User: My target is a Klebsiella cell envelope integrity protein containing a TolA C-terminal domain. How does my starting minibinder sit on it?

Target: PLLPKPQMQMFEPEAYAGKMCTVRISIQRDGTLNSAIAEGGDPKLCKAAISAVTHAKIPPAPDENTWQIFKNAPLDFRP

Starting design: MSDKIAYALLLIASGAGGGSNSELLKKFLSSVGDPEEKKKLAEEFKKELKKKNPKHAKEYEEAIKEALS

In silico complex, binder last:
């Protein structure tokens, strides 16, 4: 059965215990995701992580300074 | 919870913790120029990260401590 994904949630995260993936995200000021690209890690976890990012509803950044920090950022997924 | 915290928490906590996420947290806190705002944000981060990501909370707390020092 599929798990609900209300945020950046992964399907069956315990299945990936001990694994890691780094996903680089690029987002626009309004929250639009430009890309989510795996930079390394477990291939299956990376696929799950990219899916979680892609389905996330990212709100607009609250100010320019905050967006500059996160606009092109690496995210580690270590369930 | 402020808009800054909600936004940063979504991005940082959703990745289940790690070196990159801790570095992003430090970068975000260090970018806050007002020391009172930085301190307030750090305490809110600490509280919310313990709630949302208890498995990695200690790592995040250490990153917050470094950003405030």
């Amino acid at each position: 059965p599929l798990l609900p994904k209300p945020q950046m949630q992964m399907f069956e995260p315990e299945a990936y215990a001990g694994k890691m993936c780094t996903v680089r995200i690029s987002i626009q000021r309004d929250g639009t995701l430009n890309s989510a690209i795996a930079e390394g890690g477990d291939p299956k976890l990376c696929k799950a992580a990219i899916s979680a990012v892609t389905h996330a509803k990212i709100p607009p950044a609250p100010d320019e300074n905050t967006w500059q920090i996160f606009k092109n950022a690496p995210l580690d997924f270590r369930p | 919870m402020s808009d800054k915290i909600a936004y940063a928490l979504l991005l940082i906590a959703s990745g289940a913790g790690g070196g990159s996420n801790s570095e992003l947290l430090k970068k975000f806190l260090s970018s806050v120029g007002d020391p009172e705002e930085k301190k307030k944000l750090a305490e809110e981060f600490k509280k919310e990260l313990k709630k949302k990501n208890p498995k990695h909370a200690k790592e995040y707390e250490e990153a917050i401590k470094e950003a405030l020092s």

Advisor: The binder's first helix lays Tyr7 against the target's Pro59 to Pro62 loop, and its first two helices surround target Phe70 with nonpolar side chains. Binder residues 15 to 21 hydrogen-bond along target Asp76 to Arg78, while the fourth helix meets the target's C-terminus. All structures and binding outcomes here are computer predictions, not measurements.

User: What do Y7F and S20H do together?

Advisor: Computed binding goes up, and this mutant becomes the parent. Phe7 keeps tyrosine's contacts and, without the hydroxyl, also reaches nonpolar target Ile27 and Ile58. His20, in helix 2, meets target Pro74 and Asp76 as serine does. This comparison cannot separate the two mutations.

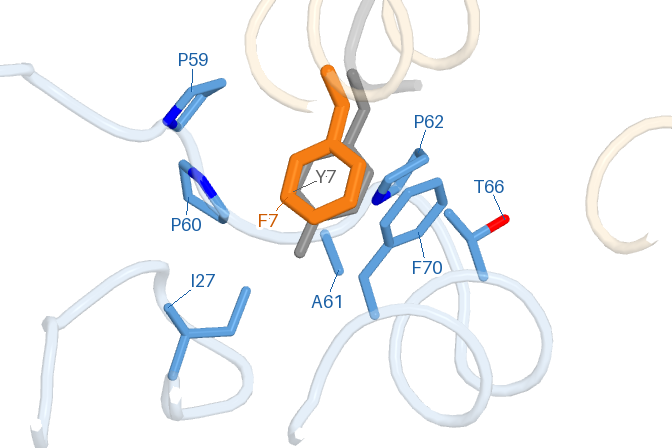
Y7F near target Ile27 and Phe70, with the old side chain gray, the new orange and target residues blue. These views use one predicted model apiece and draw its polar contacts as dashes; a bond that most other predictions lack is treated as absent in the text.

User: What about L10T, in helix 1?

Advisor: It is predicted to be neutral, so Leu10 stays. The shorter threonine gives up target Gln7 and Met8, keeps Ile58 and adds Pro59, suggesting that leucine's longer reach is dispensable.

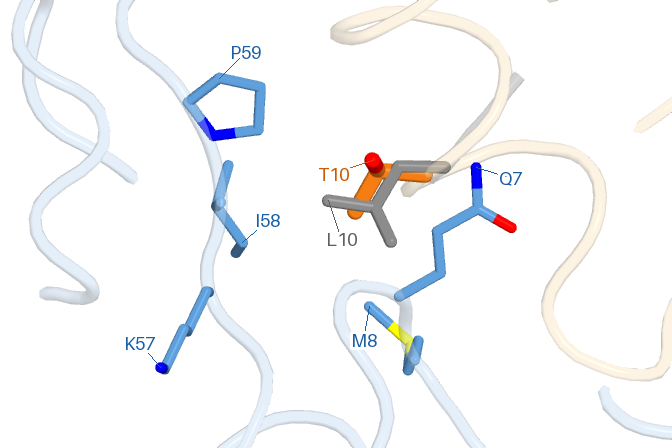
L10T beside target Gln7, Met8, Ile58 and Pro59.

User: And A16S, in the loop after that helix?

Advisor: Predicted affinity holds steady, and the parent stands. Alanine only grazes the target, whereas serine hydrogen-bonds to the backbone of target Arg78. Binder Glu59 loses its salt bridge to that arginine, possibly offsetting the gain.

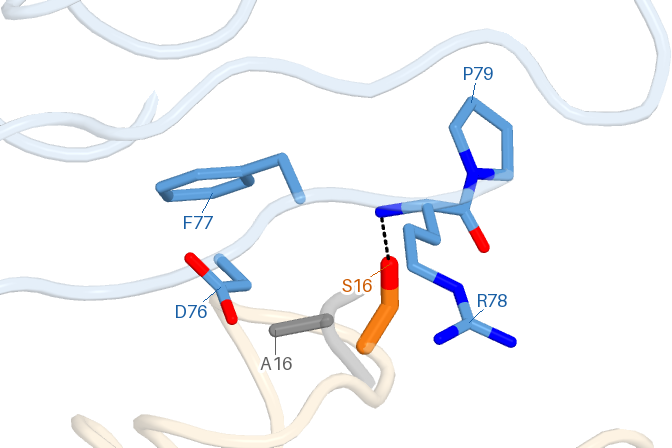
A16S beside target Asp76 to Pro79.

User: How does G15L fare next door?

Advisor: Computed binding is about the same, so Gly15 remains. Leucine preserves the backbone hydrogen bond with target Arg78 and adds packing against Met8 and Met10, to no apparent benefit.

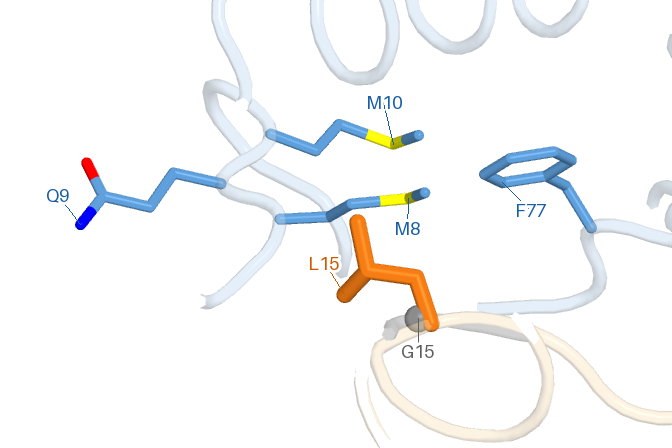
G15L with target Met8, Met10 and Phe77.

User: What does K52E do in helix 3?

Advisor: This charge reversal is predicted to be neutral and is not kept. Lysine brushes target Pro6, while Glu52 rests against Gln7 and makes a backbone hydrogen bond to it. Binder Lys55 stops packing against target Pro79.

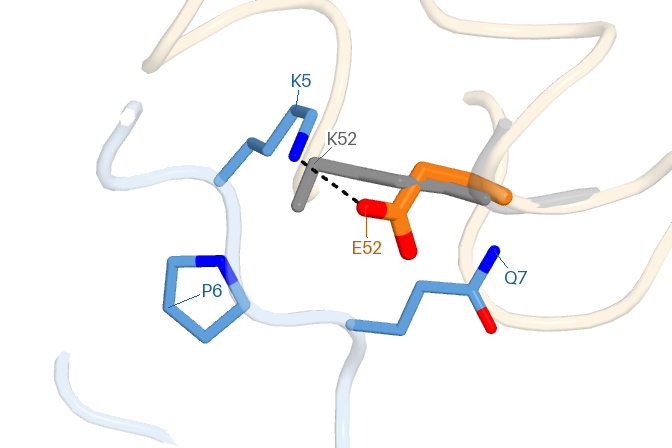
K52E near target Lys5, Pro6 and Gln7.

User: And G17M with N21E?

Advisor: Predicted affinity falls sharply, and both are dropped. Met17 loses glycine's backbone hydrogen bonds to target Asp76 and Arg78. Glu21, in helix 2, trades asparagine's bond to the Asp76 backbone for a negative charge beside that acidic residue. Repulsion, a less flexible loop or both could be responsible.

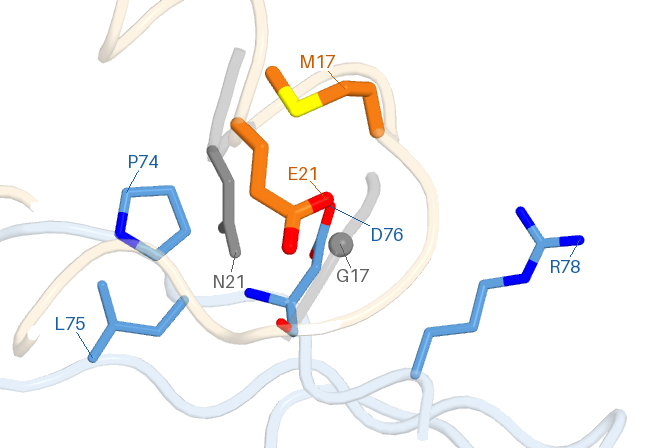
N21E and G17M with target Pro74, Asp76 and Arg78.

User: What if F7Y restores the tyrosine?

Advisor: Computed binding hardly moves, and Phe7 stays. Tyrosine loses target Ile27 and Ile58 but still lies against the proline-rich loop and Phe70. Either ring seems adequate, which points to His20 as the source of the earlier gain.

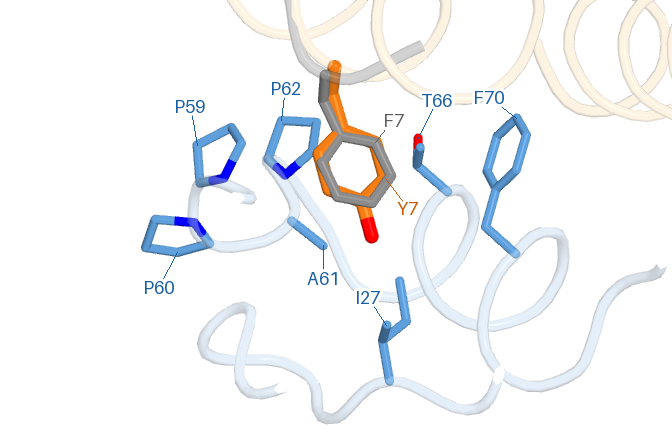
F7Y among target Ile27, Pro59, Pro62 and Phe70.

User: What about L24A, in helix 2?

Advisor: It is expected neither to help nor to hurt, so Leu24 is retained. Alanine still touches target Phe70 but no longer Ala73, and binder Phe28 slips off Phe70. Some packing here appears expendable.

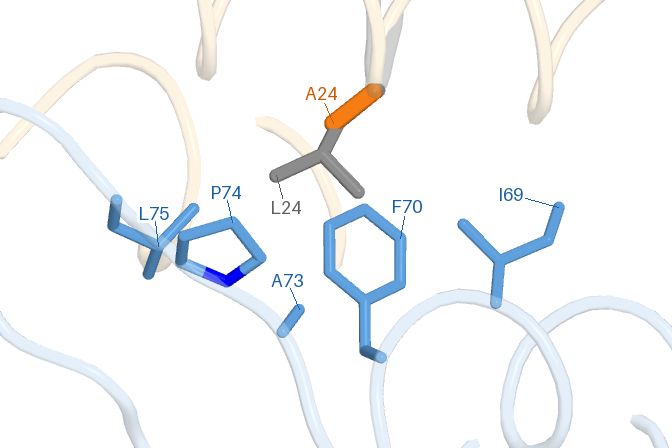
L24A beside target Ile69, Phe70 and Ala73.

User: And S14M, at the end of helix 1?

Advisor: It is predicted to improve binding and joins the parent. Serine touches target Met8, whereas methionine reaches Val53, Ala56 and Phe77, probably burying more hydrophobic surface. Binder Ala16 also gains a backbone hydrogen bond with target Arg78, while binder Gly17 loses its bond to that residue.

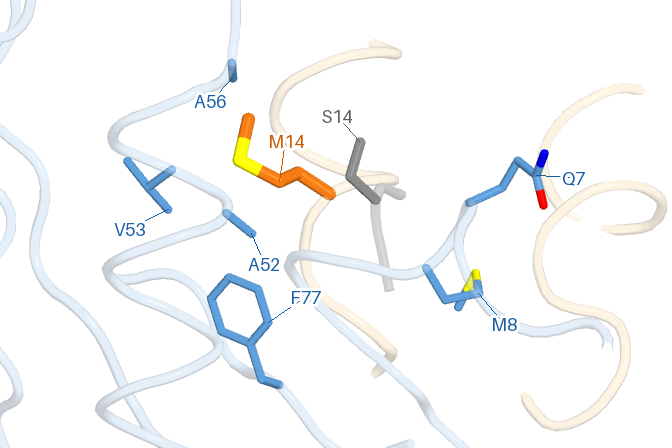
S14M with target Met8, Val53, Ala56 and Phe77.

User: What does A16G do on that background?

Advisor: Predicted affinity rises sharply, making this the new parent. Ala16 lies against target Phe77 and Arg78 and bonds to the backbones of Asp76 and Arg78. Gly16 makes little contact, but neighboring Gly17 now pairs with the Arg78 backbone. The contacts alone don't explain so large a gain; glycine may allow a less strained loop.

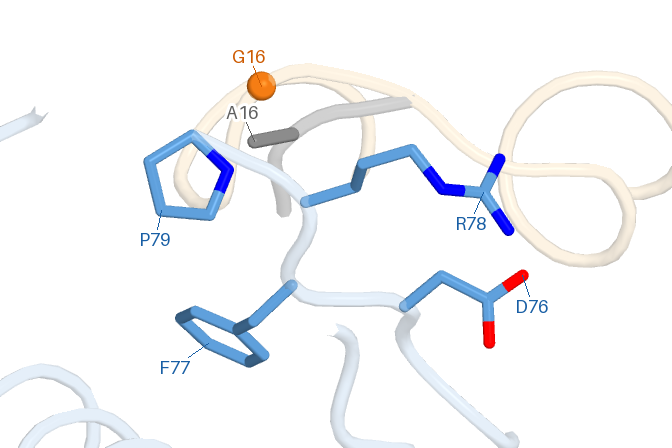
A16G alongside target Asp76, Phe77 and Arg78.

User: How about F7M?

Advisor: The mutation is predicted to be neutral and is set aside. Methionine keeps most of the ring's partners but loses target Pro62 and Thr66, while binder Leu11 gains target Ile25 and Leu75. Hydrophobic bulk seems to matter more here than aromaticity.

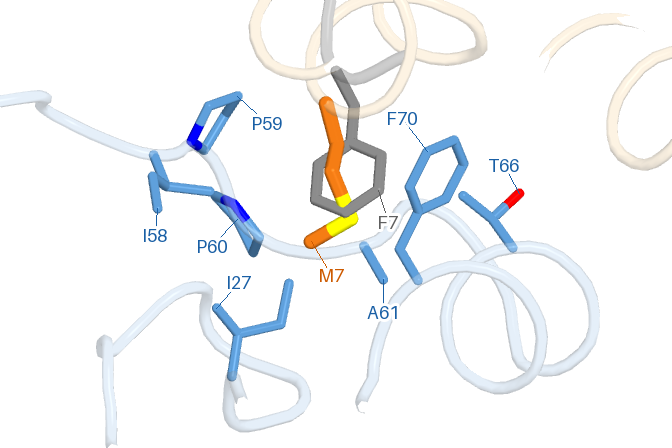
F7M among target Ile27, Ile58 and Phe70.

User: And H20S, returning to serine?

Advisor: Computed binding goes down, so His20 stays. Both residues touch target Pro74 and hydrogen-bond to Asp76, so their own contacts don't explain the difference. Binder Gly17 loses its backbone bond with target Arg78, suggesting that histidine helps position the loop.

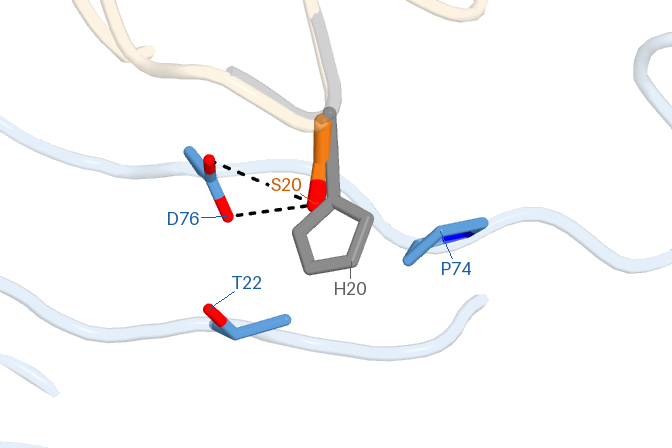
H20S near target Thr22, Pro74 and Asp76.

User: What happens with N21S?

Advisor: It is predicted to be strongly deleterious, and Asn21 is kept. Serine still bonds to the backbone of target Asp76 but no longer packs against that residue, and binder Gly17 loses its bond with target Arg78. Asparagine's longer amide probably supplies a fit that a hydroxyl cannot.

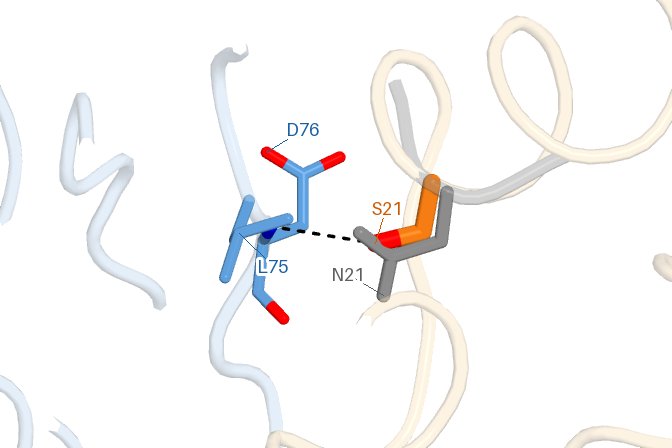
N21S beside target Leu75 and Asp76.

User: And K55I, in helix 4?

Advisor: Predicted affinity is essentially unchanged, leaving the parent as it is. Lysine leans on target Pro79 and hydrogen-bonds to its backbone, whereas isoleucine makes no lasting contact. That terminal attachment apparently contributes little.

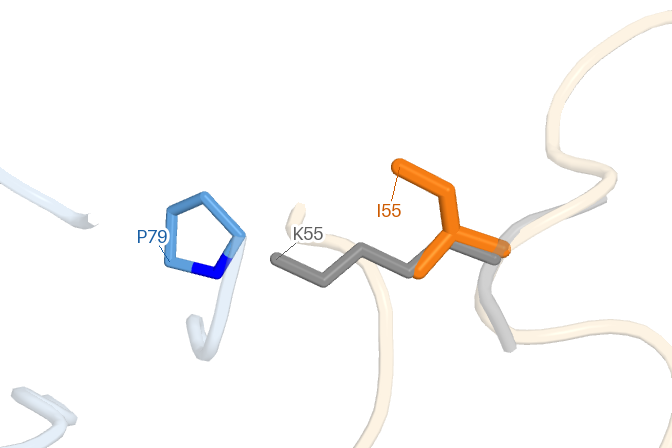
K55I near target Pro79.

User: What about M14L with N21R?

Advisor: The pair is expected to hurt badly, and neither is adopted. Leu14 keeps target Val53 and Phe77 but misses Ala52, which methionine touches in this parent. Arg21 loses asparagine's hold on target Asp76 despite its complementary charge, and binder Gly15 and Gly17 lose their backbone bonds with target Arg78. N21S makes position 21 the likelier cause, though M14L is not tested alone.

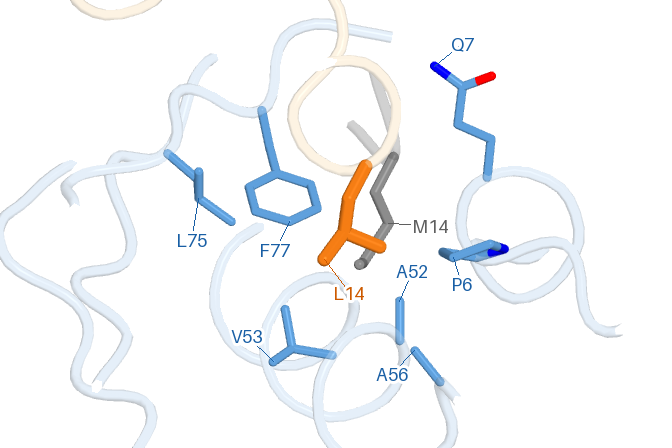
M14L with target Ala52, Val53 and Phe77.

User: And A8I with G17W?

Advisor: Computed binding goes down steeply, so the parent stands. Ile8, in helix 1, touches target Phe70 as alanine does, but binder Phe28 loses that contact. Trp17 gives up glycine's backbone bond with target Arg78 and only skims the surface. Added bulk at either site could disturb the fit.

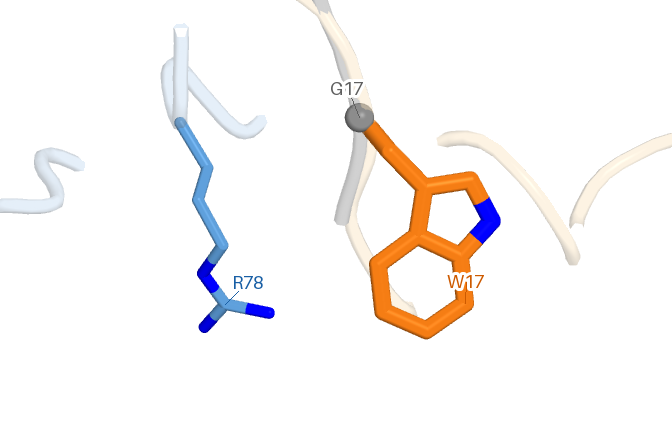
G17W beside target Arg78.

User: Which design comes out best overall?

Advisor: The one carrying Y7F, S14M, A16G and S20H, whose predicted binding is far better than the start's and whose interface is modelled with confidence.

Final design: MSDKIAFALLLIAMGGGGGHNSELLKKFLSSVGDPEEKKKLAEEFKKELKKKNPKHAKEYEEAIKEALS

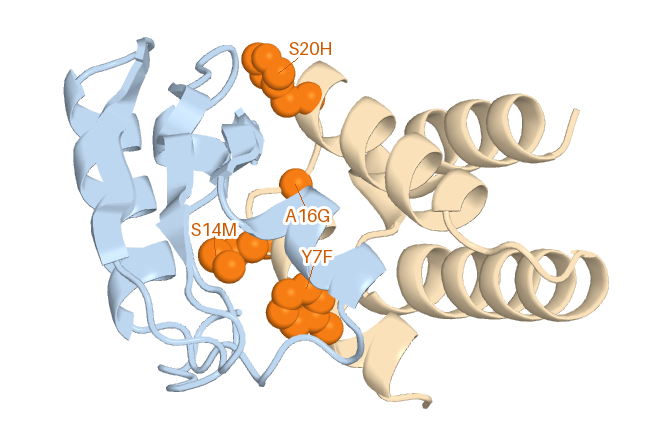
The final complex, with the target pale blue, the binder pale orange and side chains that differ from the start as orange spheres.

User: So what does this target want from a binder?

Advisor: The predictions favor a close, hydrogen-bonded fit along target Asp76 to Arg78, supplied by binder Asn21, histidine rather than serine at 20, and a flexible loop with glycine at 16 and probably 17. They also favor methionine over serine at binder position 14, reaching target Val53 and Phe77. At binder position 7, phenylalanine, tyrosine and methionine cover the target's proline-rich loop and Phe70 about equally well, and positions 10, 15, 24, 52 and 55 tolerate the substitutions tried.

They argue against replacing binder Asn21 and, on the evidence of double mutants only, against bulk at position 17. Extra contacts with the target's N-terminal stretch bring no predicted gain.